# Reading an interface: a minibinder against 1-deoxy-D-xylulose-5-phosphate synthase

Target sequence: MLKYIELKSGQNDQGPAWIARVKLSKSGRTVYFNGKALKRADGKGISANYFDLETGEEYWVSGVKKNAQDRHWAGAGIVWIESGVVAEYLKIIGADKIDECLLKVIADLPETEVEKFRNLENTRLA

Starting binder sequence: QSIEELIKEGKNLLKAKLSKPEMLERLEKIREKLKEARKSIDDEKIMLEYKHVMVRISYRIFFIKQELNQ

Here is the predicted structure of the unmutated complex.
Amino acid sequence: MLKYIELKSGQNDQGPAWIARVKLSKSGRTVYFNGKALKRADGKGISANYFDLETGEEYWVSGVKKNAQDRHWAGAGIVWIESGVVAEYLKIIGADKIDECLLKVIADLPETEVEKFRNLENTRLA
Amino acid sequence: QSIEELIKEGKNLLKAKLSKPEMLERLEKIREKLKEARKSIDDEKIMLEYKHVMVRISYRIFFIKQELNQ
């Protein structure tokens, strides 16, 4: 699953951001990314829609947009893209090459161990 | 202060009746104390209790910040 991921906590909309292949929980409400489990908050926030189950750091996670304007709140900064998803990304946005002013290609991130988060994903929140 | 005492304080704080600003301040403070104390947890049951209370604290902080527009 290809996603755009942006750290929001303490970043003034210029936080680190990625275009990466992620895993989803069966319900689709947890995103596993870069050793993290990001839980979706049910429709409560417009500044962030996910939080890290271990740290509470807030994230914006979305699908990749066809217009290549993925930054939340029209923020700025280089977006890191895994080398293994570049071809798929270029097909989505209808481009022949990466715009190096906006994107930096990085090595694929290690696969996230889903099993270590199994007990945390179902914690009662209310 | 032991990790078990911090976990208990976190659980009690989640049940307290406080104003949103005061709850947010206290939850953020205890979350930082818990994160530091995590480094010395070597018991699997205590680690699981830590992780569960941290999820609850983090969700409550996130929810309150949205309501206070922070």

The target is a bacterial 1-deoxy-D-xylulose-5-phosphate synthase, or possibly one domain of it, and the binder is a helical protein of 70 residues. The site on the target includes strand residues Tyr50, Phe51 and Glu58, helix residue Leu120, and loop segments Ala41 to Gly43, Ile46 to Ala48, Leu53 to Thr55 and Thr123 to Leu125. Together they present nonpolar side chains, acidic groups and polar backbone.

All structures and outcomes here come from computation, not experiment. Each trial mutates the working design, meaning the best so far, and is judged against it.

## Trial 1: Val55→Ile

This mutation adds one carbon to a branched side chain on the binder's third helix. The starting design cannot be placed reliably on the target, so what Val55 touches is unknown. The predicted verdict is an impaired binder, and valine stays. The variant's placement is also uncertain, leaving no contacts to explain the result.

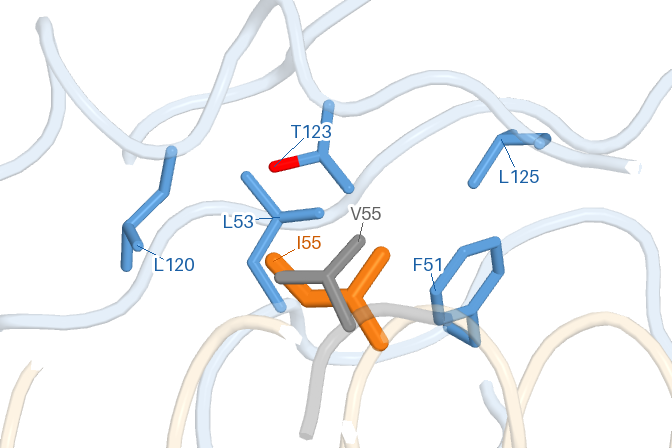
Val55→Ile, with the old side chain gray, the new one orange, and target residues Phe51, Leu53, Leu120 and Thr123 blue. Dashes in these pictures mark polar contacts in a single prediction; some don't hold up in repeat predictions, and the text doesn't count them.

## Trial 2: Leu48→Thr, Val55→Met and Arg56→Tyr

Three residues of helix 3, none with known partners, become a small polar threonine, a flexible methionine and an uncharged aromatic tyrosine. The set is predicted to underperform the working design and is dropped. No dependable complex emerges, and the three effects cannot be separated.

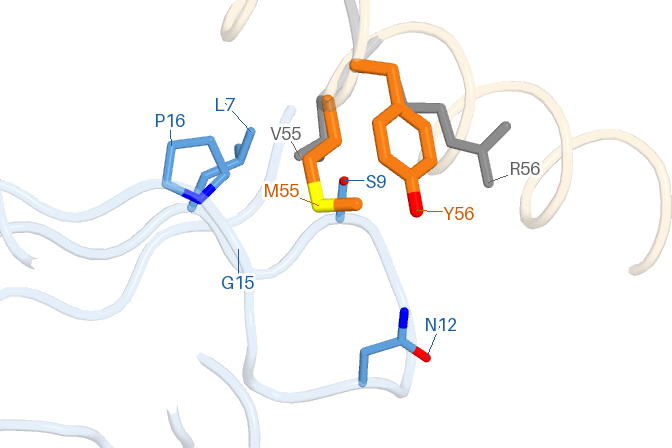
Val55→Met and Arg56→Tyr with target Leu7, Ser9 and Asn12, the old binder overlaid on the new pose.

## Trial 3: Tyr59→Phe

Binder Tyr59, on helix 3 and without established contacts, loses its hydroxyl but keeps its ring. This leaves the modelled hold on the target looser, so tyrosine stays. The hydroxyl may be useful, but neither structure is trustworthy enough to show how.

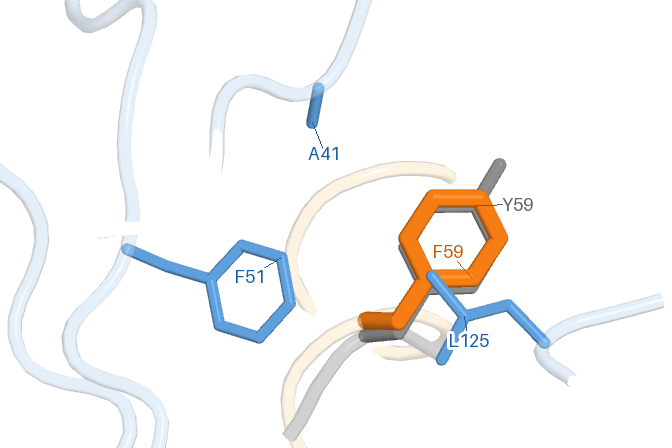
Tyr59→Phe with target Ala41, Phe51 and Leu125.

## Trial 4: Phe62→Asp

A large nonpolar ring on helix 3, its partners unknown, becomes a short, negatively charged side chain. The calculations indicate that this disfavors complex formation, and the starting design stands. The binding geometry remains unresolved, so it is only a guess that the position dislikes charge.

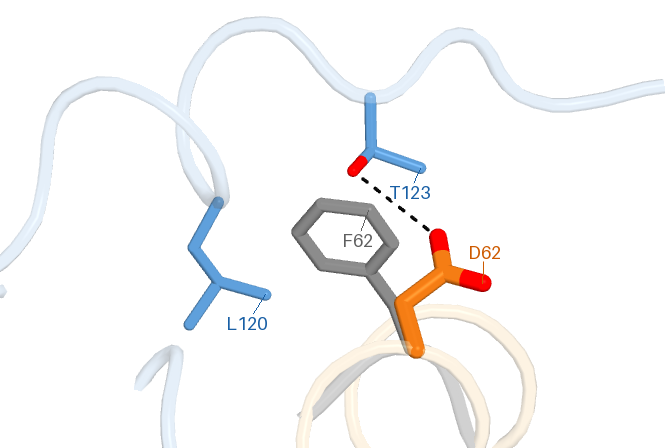
Phe62→Asp with target Leu120 and Thr123, the old binder overlaid on the new pose.

## Trial 5: Glu36→Ala, Val55→Ile and Phe62→Ile

Helix 2 loses a charge at position 36, while helix 3 takes isoleucine at 55 and 62. None of the old residues has assignable contacts. The model suggests that affinity is higher than before, and all three mutations enter the working design.

The binder now has a credible placement. Its Ile55 rests against target Phe51, Leu53, Leu120 and Thr123, and its Ile62 against Ala41, Ala48, Phe51 and Glu58. Binder Ala36 makes no consistent contact. Since Val55→Ile alone is unfavorable, a plausible reading is that isoleucine fits beside target Phe51 better than a bulky ring does at 62, although that mutation is not isolated.

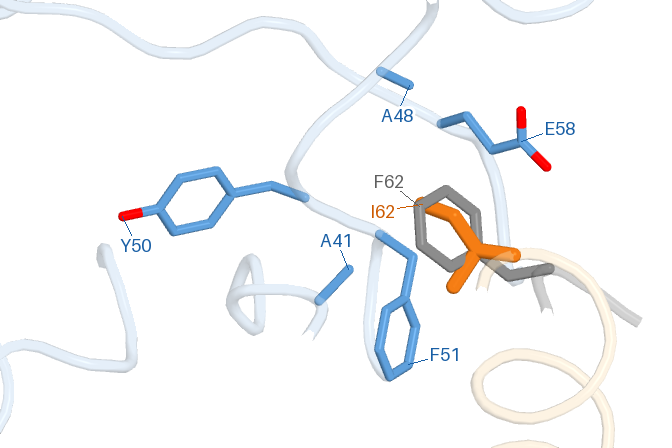
Phe62→Ile with target Ala41, Ala48, Tyr50, Phe51 and Glu58.

## Trial 6: Arg31→Met, Leu48→Arg and Tyr59→Ile

Binder Arg31, on helix 2, grazes target Thr55 and Gly56, and binder Leu48 grazes Leu120. Tyr59 hydrogen-bonds to target Asp42 and lies against Asp42, Phe51 and Leu125. The computed verdict is a severely impaired binder, and the set is discarded. The variant has no reliable placement. Losing the well-engaged ring at 59 is the likeliest cause, but a new charge near target Leu120 could contribute.

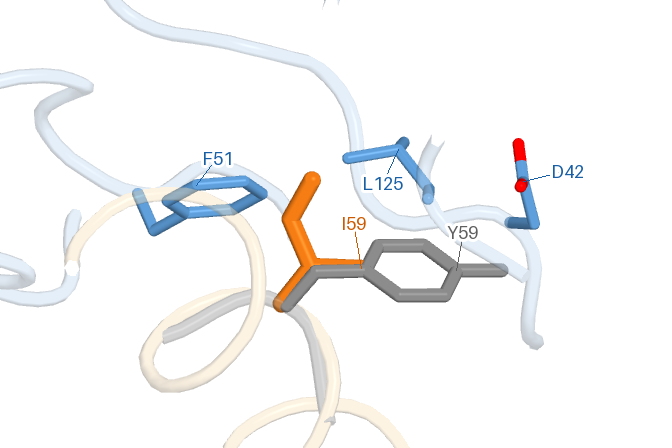
Tyr59→Ile with target Asp42, Phe51 and Leu125, the variant overlaid on the earlier pose.

## Trial 7: Ser58→Glu

Binder Ser58, on helix 3, sits against target Phe51. Glutamate is predicted to underperform the working design by a wide margin, so serine stays. The model no longer settles on a complex. A long, charged side chain probably lacks room beside the ring, and acidic target residues nearby may repel it.

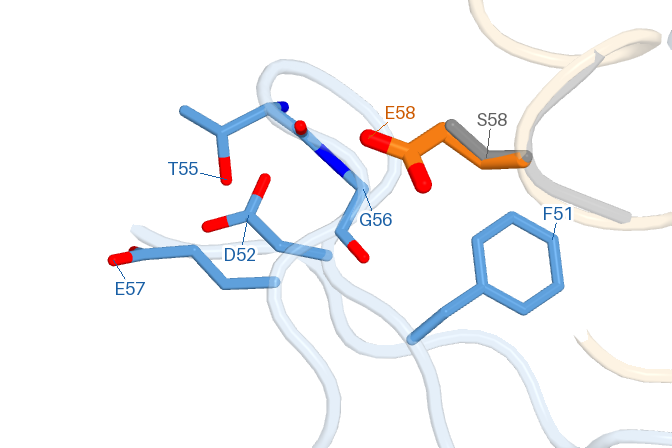
Ser58→Glu with target Phe51, Asp52 and Glu57, the variant overlaid on the earlier pose.

## Trial 8: Ser58→Leu, Gln66→Thr and Asn69→His

Ser58 touches target Phe51. Gln66, late in helix 3, hydrogen-bonds to the backbone of target Gly43 and contacts Gly43 and Gly45, while Asn69 in the binder's tail has no regular partner. The mutations leave the predicted hold much looser and are dropped. With no clear bound structure, crowding at 58 and lost reach at 66 are both possible explanations.

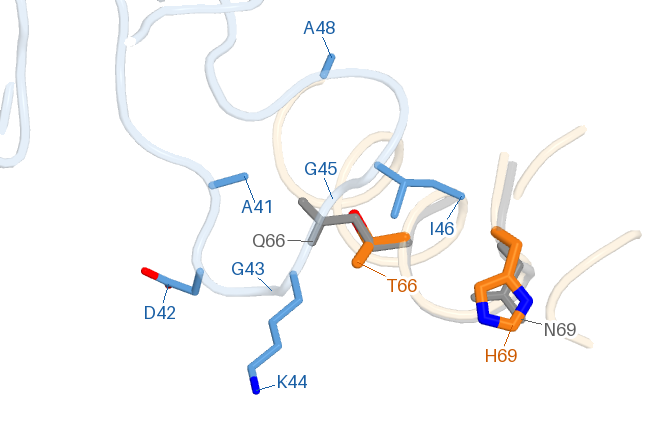
Gln66→Thr and Asn69→His with target Ala41 to Ile46, the variant overlaid on the earlier pose.

## Trial 9: Arg56→Gln, Lys65→Asn and Gln70→Leu

On helix 3, Arg56 brushes target Thr123 and Arg124, and Lys65 forms a salt bridge with target Glu58. The binder's last residue, Gln70, makes a backbone hydrogen bond to target Ser47. The calculations indicate that the set strongly disfavors complex formation, and it is not kept. The placement becomes uncertain. Neutral asparagine cannot preserve the salt bridge, which is a reasonable suspect, though the other mutations may share the blame.

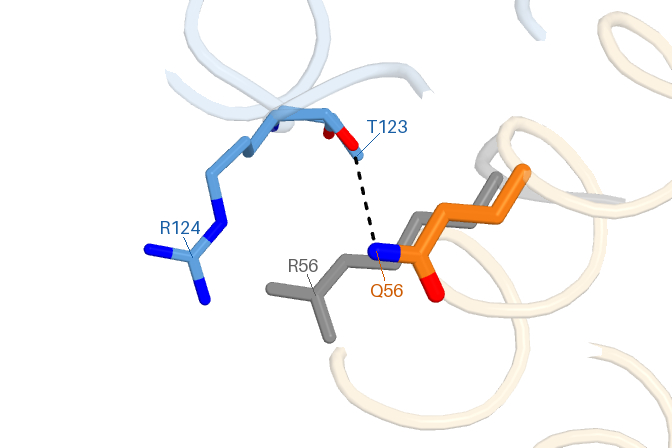
Arg56→Gln with target Thr123 and Arg124.

## Trial 10: Ile55→Gln

Binder Ile55 occupies the patch formed by target Phe51, Leu53, Leu120 and Thr123. The model suggests that glutamine leaves affinity far lower, so the working design is unchanged. No new contacts can be assigned. This mostly nonpolar patch would probably strip water from the amide without replacing its hydrogen bonds.

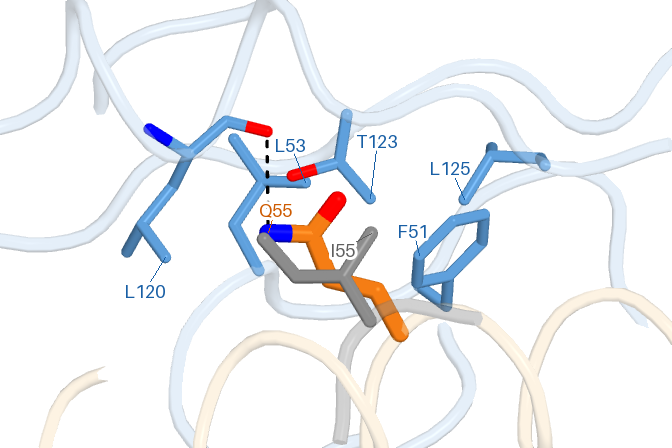
Ile55→Gln with target Phe51, Leu53, Leu120 and Thr123.

## Trial 11: Glu5→Leu, Tyr59→Phe and Ile62→Gln

Glu5, on binder helix 1, has no lasting target contact. Tyr59 bonds to target Asp42 and touches Phe51 and Leu125, while Ile62 meets target Ala41, Ala48, Phe51 and Glu58. The predicted verdict is a greatly impaired binder, and the set is rejected. It yields no convincing complex. A polar amide in the largely nonpolar surroundings of 62 may be costly, as may the missing hydroxyl at 59.

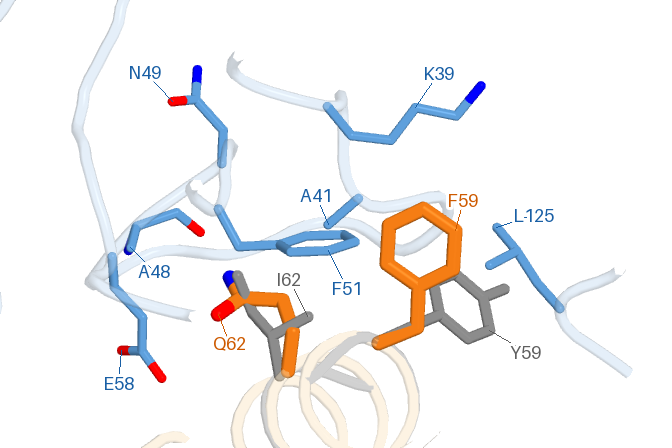
Tyr59→Phe and Ile62→Gln with target Ala41, Ala48, Phe51 and Leu125, the variant overlaid on the earlier pose.

## Trial 12: Arg56→Tyr, Ile61→Leu and Ile62→Tyr

On helix 3, Arg56 only skims target Thr123 and Arg124, and Ile61 skims target Glu58. Ile62 nestles among target Ala41, Ala48, Phe51 and Glu58. This set is computed to fall far behind the working design and is dropped. Its position on the target is unresolved. Tyrosine may be too bulky at 62, although Arg56→Tyr also appears in the unfavorable set of trial 2.

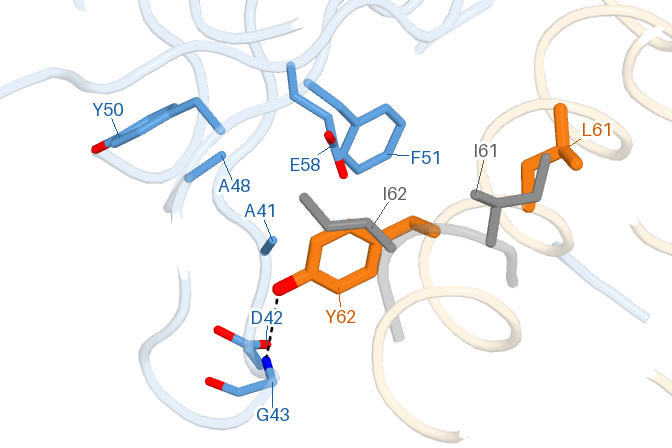
Ile62→Tyr and Ile61→Leu with target Ala41, Ala48, Phe51 and Glu58.

## Trial 13: Ile55→Val

Binder Ile55, touching target Phe51, Leu53, Leu120 and Thr123, returns to the starting valine. This leaves the predicted hold much tighter, and valine joins the working design.

Val55 keeps target Leu53, Leu120 and Thr123 but no longer contacts Phe51. The contacts alone do not explain the gain; perhaps the smaller side chain lets the helix seat more comfortably. The result agrees with trial 1 and suggests that trial 5 improves despite Ile55. A favorable set can carry an unfavorable mutation.

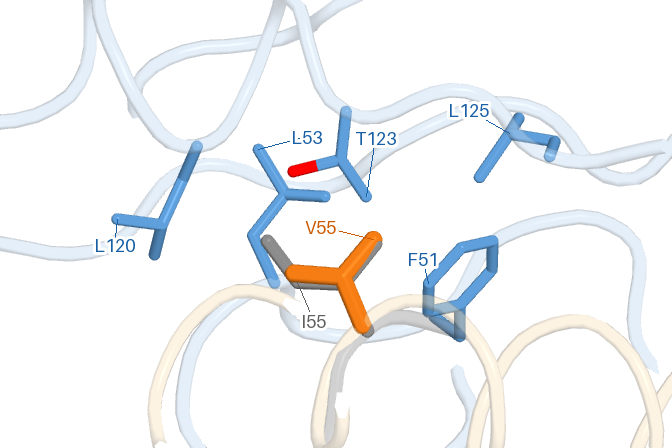
Ile55→Val with target Phe51, Leu53, Leu120 and Thr123.

## Trial 14: Phe63→Lys

Binder Phe63, on helix 3, leans on target Gly43. The model suggests that lysine leaves affinity higher than before, and it is carried forward.

Lys63 hydrogen-bonds to the backbone of target Ala41, and binder Gln66 trades its bond to Gly43 for one to the Ala41 backbone. Val55 regains target Phe51 and Ile62 adds Tyr50, while Tyr59 loses both its bond and its packing with target Asp42. This loop seems to suit a flexible hydrogen-bond donor better than a ring, though the gain may come partly from the wider readjustment.

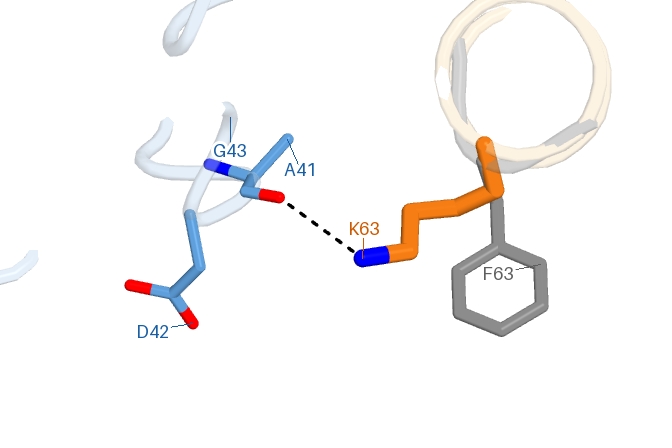
Phe63→Lys with target Ala41, Asp42 and Gly43.

## Trial 15: Tyr59→Gln

Binder Tyr59 now lies against target Phe51 and Leu125. The modelled verdict on glutamine is a badly impaired binder, so tyrosine remains. The variant cannot be positioned with confidence. Glutamine can form hydrogen bonds, but it presumably cannot replace a broad aromatic face against these nonpolar partners.

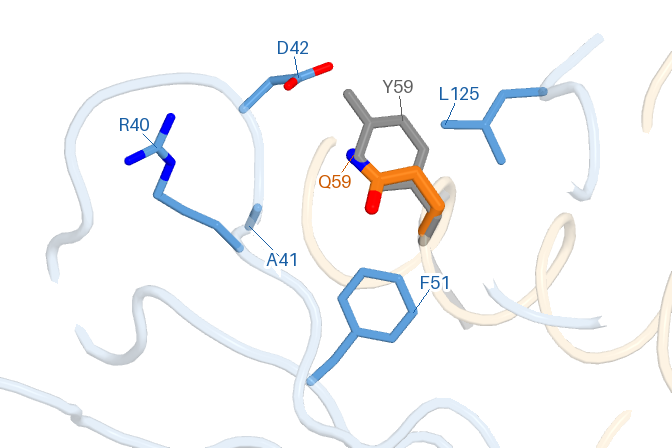
Tyr59→Gln with target Asp42, Phe51 and Leu125.

## Trial 16: Gln66→Ser

Binder Gln66 hydrogen-bonds to the backbones of target Ala41 and Ala48 and touches Gly43 and Ser47. Serine is predicted to underperform the working design heavily and is not adopted.

Ser66 bonds to the backbone of target Lys44 instead. Elsewhere, Val55 loses target Leu120, and Lys63 loses its bond to Ala41. Serine is probably too short to bridge the loop as glutamine does.

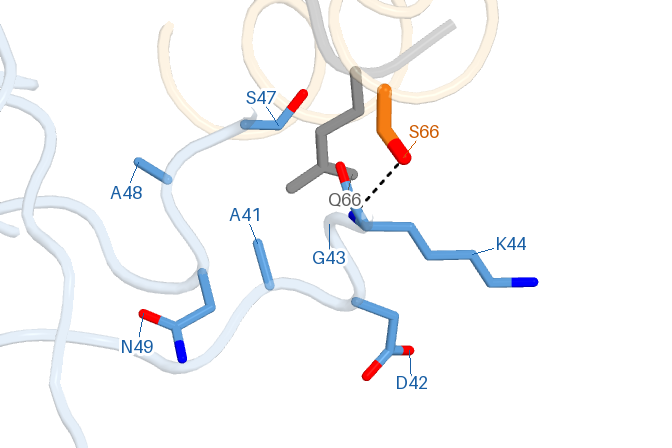
Gln66→Ser with target Ala41, Gly43, Lys44 and Ala48.

## Trial 17: Gln66→Asp

The same glutamine, bridging target Ala41 and Ala48, becomes an acidic residue. This leaves the computed hold far looser, and glutamine stays.

Asp66 contacts target Gly43 and Lys44 and bonds to the backbones of Lys44 and Gly45. Binder Arg31 picks up target Gly56 and Asn69 picks up Ile46, but Ile62 loses Tyr50, and Lys63 shifts its bond from the Ala41 backbone to that of Asp42. Aspartate is short and cannot donate a side-chain hydrogen bond, so it likely engages the loop in a less favorable arrangement. New contacts need not mean a better design.

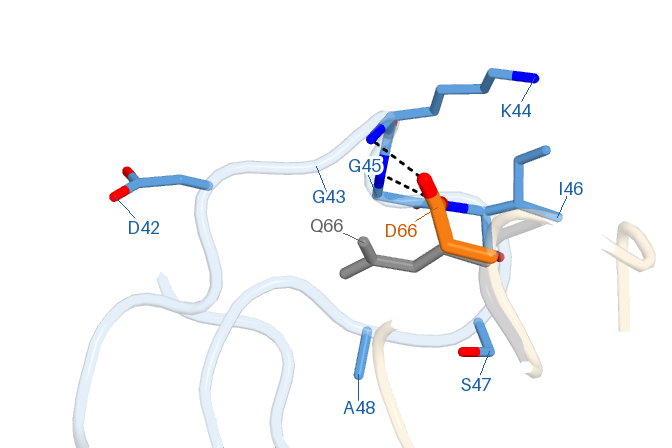
Gln66→Asp with target Gly43, Lys44, Gly45 and Ile46.

## What this target wants from a binder

The best design is the one from trial 14: QSIEELIKEGKNLLKAKLSKPEMLERLEKIREKLKAARKSIDDEKIMLEYKHVMVRISYRIIKIKQELNQ

It carries Glu36→Ala, Phe62→Ile and Phe63→Lys. It is predicted to bind far better than the start, with a confidently modelled interface.

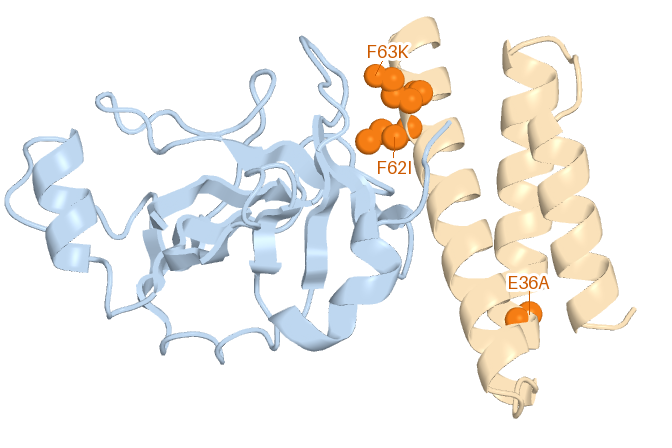
The final complex, with the target pale blue, the binder pale orange, and the side chains that differ from the start as orange spheres.

The predictions favor a binder whose third helix covers target Phe51 with closely fitted side chains. Position 55 wants a small nonpolar residue against target Phe51, Leu53, Leu120 and Thr123, with valine preferred to isoleucine or glutamine. Small Ser58 and aromatic Tyr59 also meet Phe51, and the tyrosine extends to target Leu125. Branched, nonpolar Ile62 appears to suit the surface around target Ala41, Ala48 and Tyr50, although its benefit is never separated from that of Glu36→Ala.

Around this core, the predictions favor long polar side chains. Binder Lys63 and Gln66 reach the backbone of target Ala41, Gln66 also reaches Ala48, and Lys65 pairs with target Glu58. Further hydrogen bonds, not tested individually, join binder Lys35, His52 and Gln70 to target Thr55, Thr123 and Ser47, respectively.

The predictions argue against extra bulk or polarity at 55, glutamate at 58, replacing the tyrosine at 59, aspartate at 62, and short side chains at 66. Leucine at 58, glutamine or an aromatic ring at 62, and loss of the charge at 65 also look unfavorable, though that evidence comes only from combined mutations.